Our target was a putative Se/S carrier protein-like domain-containing protein from Tissierellia, and the sequence may represent just one domain of it.

Target sequence: MENFYCVVTFHVTQHALIFEKFMNNKGIPVKLMPVPRQVSSSCGTAAKVPCELEYNIKKWCIDENIPIDDFHKVENKKGNNWFSKYINK

The site lay where a helix ran into a loop and then a strand, alongside a second loop and helix. The binder was a nanobody, with both chains numbered sequentially rather than by an antibody scheme.

Starting nanobody: EVQLVESGGGLVQAGGSLRLSCAASGRTDSIVIMGWFRQAPGKERTFVARIYWKTGVPYYADSVKGRFTISRDNAKNTVYLQMNSLKPEDTAIYYCAALVDIDYDEDYDYWGQGTQVTVSS

In silico complex, binder last:
Amino acid sequence: MENFYCVVTFHVTQHALIFEKFMNNKGIPVKLMPVPRQVSSSCGTAAKVPCELEYNIKKWCIDENIPIDDFHKVENKKGNNWFSKYINK
Amino acid sequence: EVQLVESGGGLVQAGGSLRLSCAASGRTDSIVIMGWFRQAPGKERTFVARIYWKTGVPYYADSVKGRFTISRDNAKNTVYLQMNSLKPEDTAIYYCAALVDIDYDEDYDYWGQGTQVTVSS
């Protein structure tokens, strides 16, 4: 199993709140979290997102003018794969 | 609060097709993801496919990609698994599952009873 999770980073905290609301309205589970130390960002808040939806999230954000900084895959050292717990068990 | 009822399992020859259905009832407006898992004799339950309910975006395990298709019918609160080009390795009990109200403090899983799929050579 791949041992990573995915986050979206933002330029400012307000953008993270906008993104969270946008994803919730689409029925996509996301969680705001502190930016992982492996990721450099001008904002201390990131959003944990389903990795399998990278293409969809980027496209939706472009199409609806939802401001994001970047999309990152982050190495997961201790089973921090949120969807694996809920979906695979 | 969500009840899941599977149907469509059975015995089929290799190369054949089956279509599984899973009807959801109860508080279905809280469903975020519906999906299919399977458990072969003596093995752990494994992921097959899921669909993000509101958007209809599907995702598949590599072992079934290109052969199985997950879909939904919003009017019937039903998810389907079309299984084509079936192999003996697909023999398993197939379970429908629903993920509702993602709360990192609680584990919300609803499961159906399972339906047997047997693929003979």
């Amino acid at each position: 199993m791949e041992n990573f999770y995915c986050v979206v980073t933002f330029h400012v905290t307000q953008h993270a709140l906008i993104f969270e609301k946008f994803m919730n309205n689409k029925g996509i589970p996301v969680k705001l979290m502190p930016v992982p130390r492996q990721v450099s960002s001008s904002c201390g808040t990131a959003a944990k997102v389903p990795c399998e939806l990278e293409y969809n999230i980027k496209k939706w954000c472009i199409d609806e003018n939802i401001p994001i900084d970047d999309f990152h895959k982050v190495e997961n050292k201790k089973g921090n794969n949120w969807f694996s717990k809920y979906i695979n068990k | 609060e969500v009840q899941l009822v599977e149907s469509g399992g059975g015995l089929v020859q290799a190369g054949g097709s089956l279509r599984l259905s899973c009807a959801a009832s109860g508080r279905t407006d809280s469903i975020v993801i519906m999906g299919w898992f399977r458990q072969a004799p003596g093995k752990e339950r494994t992921f097959v496919a899921r669909i993000y309910w509101k958007t209809g975006v599907p995702y598949y395990a590599d072992s079934v990609k290109g052969r199985f298709t997950i879909s939904r019918d919003n009017a019937k609160n039903t998810v389907y698994l079309q299984m084509n080009s079936l192999k003996p390795e697909d023999t398993a009990i197939y379970y429908c599952a629903a993920l509702v109200d993602i709360d990192y403090d609680e584990d919300y899983d609803y499961w159906g009873q399972g339906t047997q799929v047997t693929v003979s050579s």

Every structure and outcome here came from computed predictions, with no affinity ever measured. Each round made substitutions in the running best and was judged against it.

## Round 1: CDR1 and CDR3

We began with valine in place of Ile33 and glutamine in place of Tyr104. The predicted effect on binding was a reduction. The shorter valine lost isoleucine's contact with target Phe83. Glutamine exchanged the ring's packing on target Lys31 and Trp82 for contact with Lys48 and a hydrogen bond to the Pro29 backbone, gains that apparently did not cover the losses. The starting design stayed.

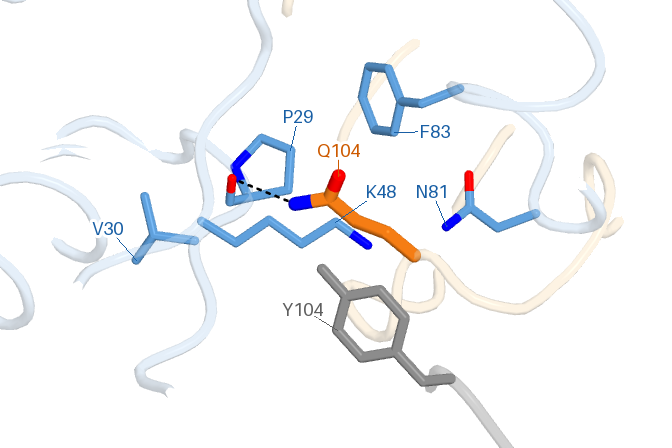
Glutamine (orange) in place of Tyr104 (gray) near target Pro29 and Lys48 (blue), with the old binder laid onto the new pose. Dashes in these pictures mark polar contacts in a single prediction; a bond that most other predictions lack is treated as absent in the text.

## Round 2: CDR3

Next came leucine in place of Tyr104 and valine in place of Asp109. The bottom line was much poorer predicted binding, with no reliable placement on the target. Leucine may have been a poor stand-in for the ring against target Lys31 and Trp82. Asp109 had made no lasting contact, though removing its charge could have altered the loop. Neither was kept.

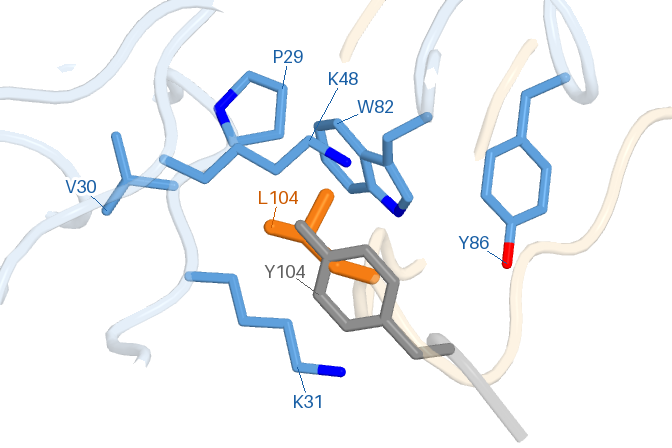
Leucine in place of Tyr104, laid onto the earlier pose near target Lys31 and Trp82.

## Round 3: CDR2 and CDR3

With leucine in place of Lys54 and valine in place of Tyr104, the binder was predicted to bind far worse. It found no convincing position and was dropped. Lys54 had lain along target Asn25, Lys26 and Gly27, hydrogen bonding to the Asn25 backbone, which leucine's side chain could not do. The tyrosine ring had gone too, so the cause stayed ambiguous.

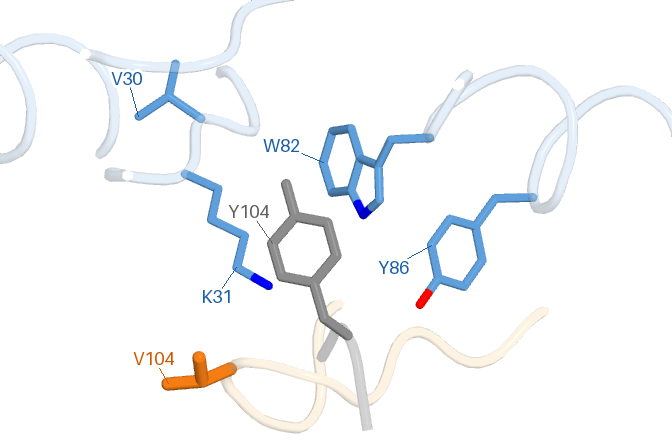
Valine in place of Tyr104, laid onto the earlier pose near target Lys31 and Trp82.

## Round 4: CDR2 and CDR3

Given glycine in place of Lys54 and threonine in place of Asp107, predicted binding dropped sharply. No dependable complex emerged, and the starting design remained. Glycine removed the whole side chain that had reached target Asn25, while threonine removed a negative charge beside target Lys85 and Tyr86. Either could have mattered.

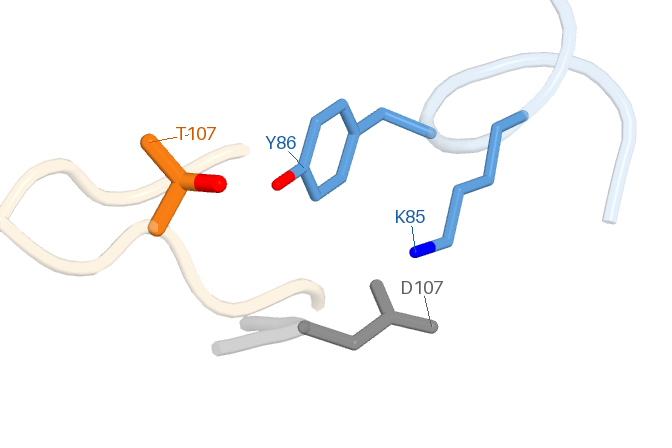
Threonine in place of Asp107, laid onto the earlier pose near target Lys85 and Tyr86.

## Round 5: CDR1 and CDR2

The variant with asparagine in place of Val32 and arginine in place of Tyr59 lost a great deal of predicted strength. Its placement was uncertain, and it was set aside. Val32 had only grazed target Gly27 and Pro29, whereas Tyr59 had rested on target Glu52. Arginine might seem a natural partner for that glutamate, but the binder's Arg50 already paired with it, so a second positive charge may have crowded the spot.

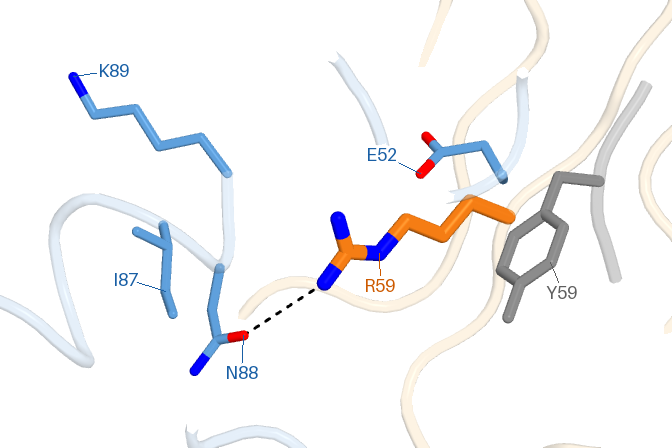
Arginine in place of Tyr59, shown with target Glu52 and Ile87.

## Round 6: CDR2 and CDR3

With valine in place of Thr55 and glutamate in place of Asp107, the binder was expected to bind more tightly. Valine kept threonine's contacts with target Lys26 and Trp60 while trading a hydroxyl for a methyl, plausibly a better match for an indole ring and a lysine's hydrocarbon stem. Glutamate lost aspartate's contact with target Tyr86 and only brushed Lys85. Although neither was tested alone, the pair became the running best.

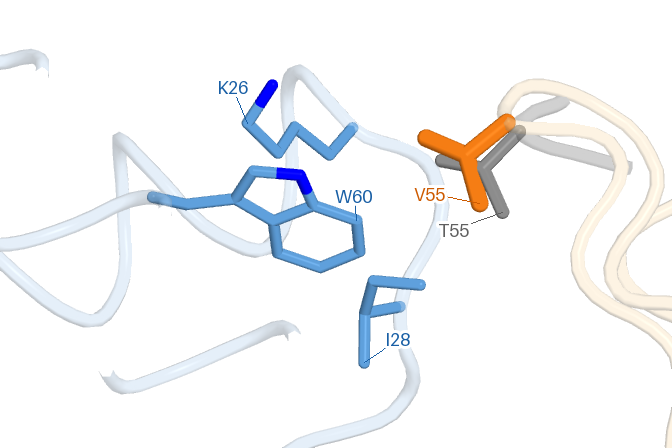
Valine in place of Thr55, beside target Lys26, Ile28 and Trp60.

## Round 7: CDR2 and CDR3

Then came isoleucine in place of Tyr52, methionine in place of Ile102 and arginine in place of Glu106. Their predicted effect on binding was a large reduction. Tyr52 had spanned target Ile28, Pro29, Pro50, Glu52 and Leu53, hydrogen bonding to Glu52; isoleucine lost Ile28, Pro29 and that bond. The binder shifted, and its Lys54 let go of target Asn25. Methionine added contacts with target Asn24 and Gly27, while arginine found no stable partner. The missing tyrosine seemed the likeliest cause, and nothing was retained.

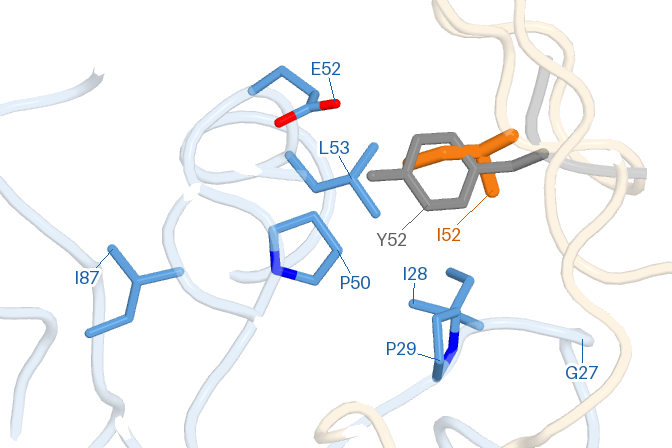
Isoleucine in place of Tyr52, among target Ile28, Pro29, Pro50, Glu52 and Leu53.

## Round 8: CDR1 and CDR2

This round put leucine in place of Ile33, serine in place of Val55 and leucine in place of Tyr59. The result was much poorer predicted binding, without a trustworthy pose. Ile33 had by now only skimmed target Pro29. Serine offered little nonpolar surface to target Lys26 and Trp60, and the ring against target Glu52 was gone, so the losses may have compounded. The running best stood.

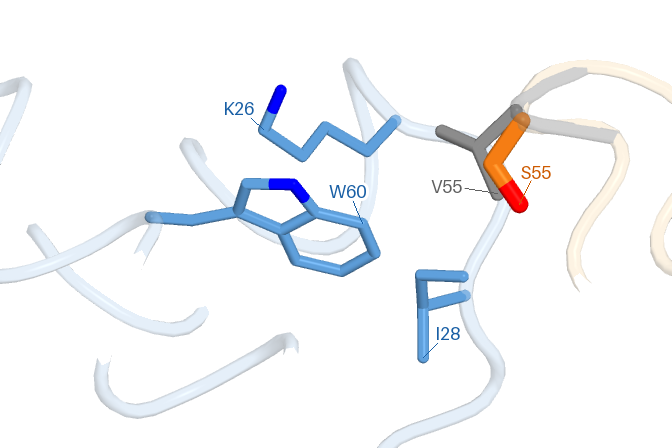
Serine in place of Val55, laid onto the earlier pose near target Lys26 and Trp60.

## Round 9: CDR2

With serine in place of Arg50 and phenylalanine in place of Val55, the binder was predicted to bind much worse. It could not be placed reliably and was discarded. Serine could not reproduce arginine's salt bridge to target Glu52, and phenylalanine may have been too bulky for valine's seat against target Lys26 and Trp60.

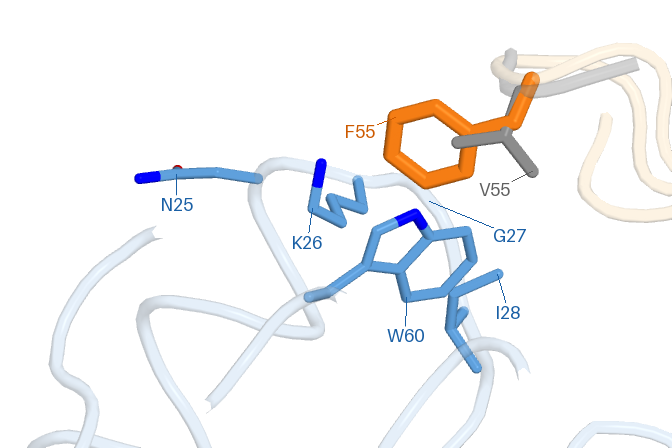
Phenylalanine in place of Val55, laid onto the earlier pose near target Lys26 and Trp60.

## Round 10: CDR1 and CDR3

Given valine in place of Ile33 and glutamine in place of Glu106, predicted binding stayed about level. Valine met target Tyr86 instead of grazing Pro29, and the neighbouring Val32 settled against Pro29. Glutamine gave up only a faint touch on Tyr86. The running best was unchanged, but this tolerance hinted that the Tyr104 substitution had been the costlier one in round 1, albeit in a different background.

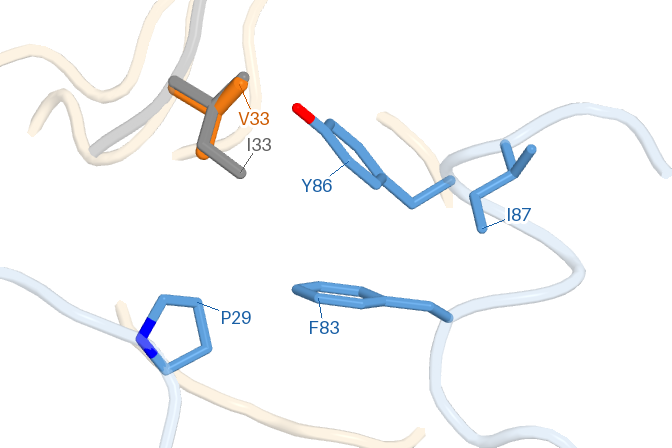
Valine in place of Ile33, shown with target Pro29, Phe83 and Tyr86.

## Round 11: CDR2 and CDR3

The variant with phenylalanine in place of Val55 and aspartate in place of Ile102 lost much of its predicted strength. It had no credible pose and went no further. Phenylalanine's second appearance added to the suspicion that space beside target Trp60 was limited. However, aspartate also put a charge where isoleucine had leaned on the nonpolar ring of target Pro29.

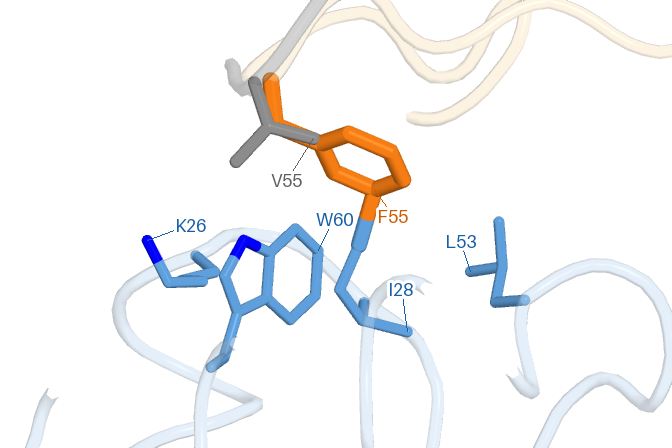
Phenylalanine in place of Val55, shown with target Lys26, Ile28, Leu53 and Trp60.

## Round 12: CDR3

With asparagine in place of Ile102, proline in place of Tyr104 and leucine in place of Glu106, tighter binding was expected. The binder shifted on the target. Asparagine kept the contact with target Pro29, and its neutral amide added hydrogen bonds to Asn24 and the Val30 backbone. Proline left target Trp82, kept Lys31 and nestled against Pro29, Val30, Lys48 and Val49, while leucine only grazed the target.

The binder's Asp105 also gained a salt bridge to target Lys48, although Val57 lost target Leu53 and Asn56, and Tyr108 lost target Tyr86. Proline's constrained backbone may have shaped the loop in a way that glutamine, leucine and valine had not. The credit belonged to the set, which became the running best.

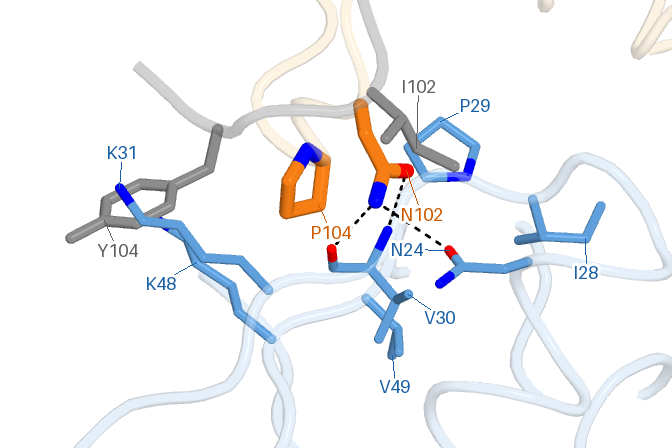
Proline in place of Tyr104 and asparagine in place of Ile102 near target Asn24, Pro29, Val30 and Lys48, with the old binder laid onto the new pose.

## Round 13: CDR2 and CDR3

Next were isoleucine in place of Val57 and glycine in place of Asn102. Their predicted effect on binding was roughly neutral. The larger isoleucine kept target Trp60 and reached target Asn56, whereas glycine lost the hydrogen bonds to target Asn24 and Val30. Either the changes offset each other, or those bonds mattered less than they appeared to. The running best kept its place.

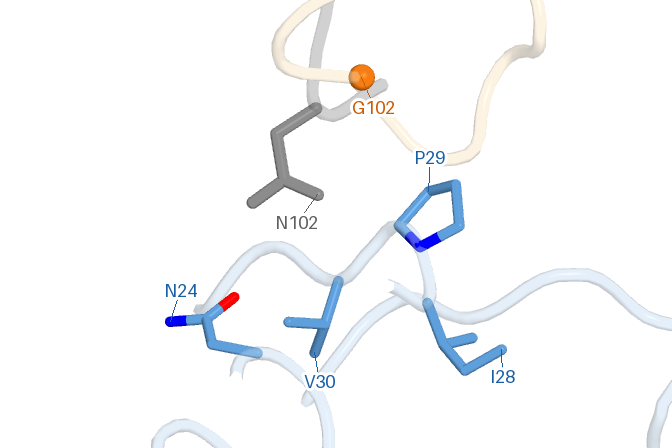
Glycine in place of Asn102, near target Asn24, Pro29 and Val30.

## Round 14: CDR1 and CDR2

For lysine in place of Val32 and asparagine in place of Gly56, the bottom line was improved predicted binding. Lysine lay against target Gly27, where valine had contacted Pro29, and binder position 56 had no consistent partner before or after. These contacts did not explain the gain. Both substitutions were carried forward.

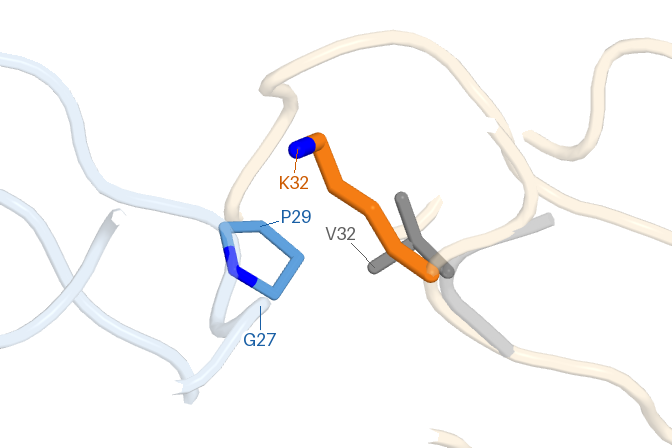
Lysine in place of Val32, beside target Gly27 and Pro29.

## Round 15: CDR2

With tyrosine in place of Arg50 and tryptophan in place of Lys54, the binder was predicted to bind far worse. No reliable complex formed, and neither was kept. The aromatic rings displaced the side chains behind the salt bridge to target Glu52 and the hydrogen bond to the target's Asn25 backbone. As in earlier rounds at these positions, long basic residues seemed hard to replace.

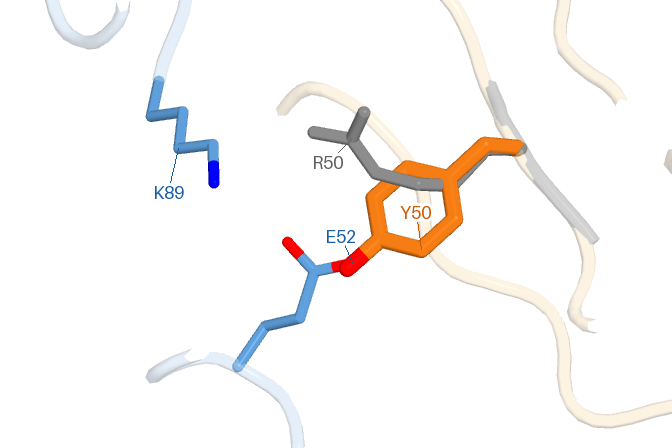
Tyrosine in place of Arg50, laid onto the earlier pose near target Glu52 and Lys89.

## Round 16: CDR3

Given serine in place of Asp103 and glutamate in place of Asp105, predicted binding stayed about level. Serine, like aspartate, only skimmed target Pro29, and glutamate preserved the salt bridge to target Lys48, suggesting that either acid could serve. The framework's Phe37 and Phe47 picked up target Asn88 and Lys89 without evident benefit. The running best remained.

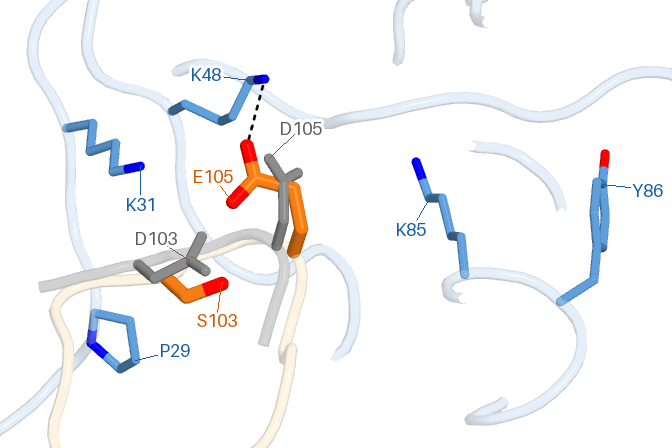
Glutamate in place of Asp105 and serine in place of Asp103, shown with target Lys48 and Pro29.

## Round 17: CDR2 and CDR3

The variant with aspartate in place of Tyr52 and tyrosine in place of Leu106 lost heavily in predicted strength. It lacked a convincing pose and was dropped. Aspartate removed the broad ring contact and brought a negative charge toward target Glu52, probably an unfavourable pairing. Leu106 had only brushed target Pro29, Pro50 and Glu52, though a bulkier tyrosine could have crowded them.

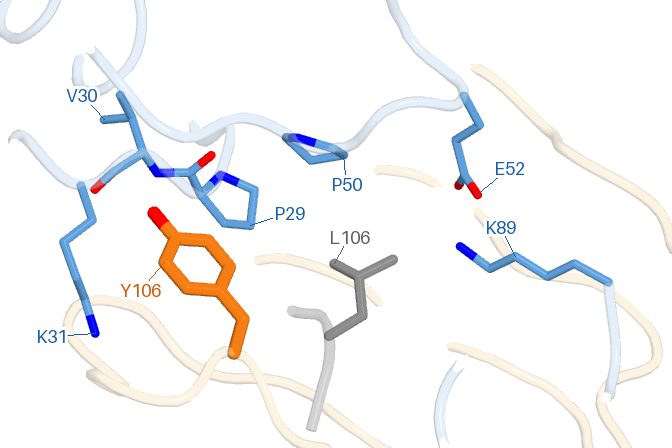
Tyrosine in place of Leu106, laid onto the earlier pose near target Pro29, Pro50 and Glu52.

## What the target asked for

The best design overall came from round 14. It carried Lys32, Val55, Asn56, Asn102, Pro104, Leu106 and Glu107, had a confidently modelled interface, and was predicted to bind far better than the start.

Final nanobody: EVQLVESGGGLVQAGGSLRLSCAASGRTDSIKIMGWFRQAPGKERTFVARIYWKVNVPYYADSVKGRFTISRDNAKNTVYLQMNSLKPEDTAIYYCAALVDNDPDLEYDYWGQGTQVTVSS

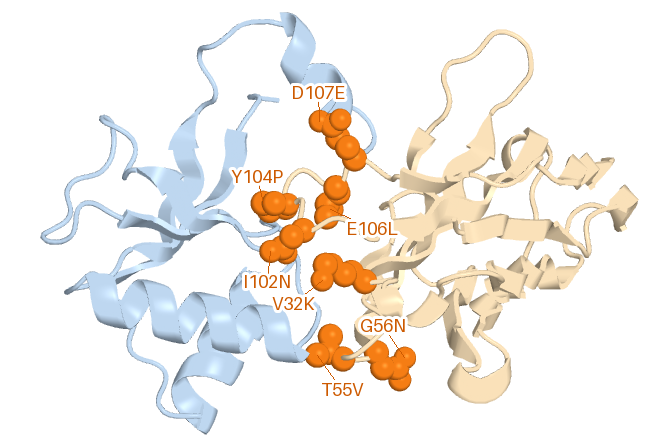
The final complex, with the target pale blue, the binder pale orange and side chains that differ from the start as orange spheres.

Since substitutions always came in groups, the individual preferences remained inferences. In CDR2, the predictions favored Tyr52 spread across the target's Pro29, Pro50 and Leu53 and hydrogen bonded to its Glu52, with the binder's Arg50 and Tyr59 engaging that same glutamate. They favored Lys54 reaching the target's Asn25 backbone, and a compact nonpolar residue, Val55, against the target's Lys26 and Trp60.

In CDR3, they favored Pro104 against the target's Pro29 to Lys31 stretch, with an acid at binder position 105 facing target Lys48. Asn102 suited the target's Asn24 and Val30, though it did not appear essential, and binder positions 33, 57 and 103 tolerated some modest changes. What the predictions argued against was replacing the binder's Arg50, Tyr52, Lys54 or Tyr59, putting serine or a bulky ring at its position 55, or bringing negative charge up to the target's Glu52.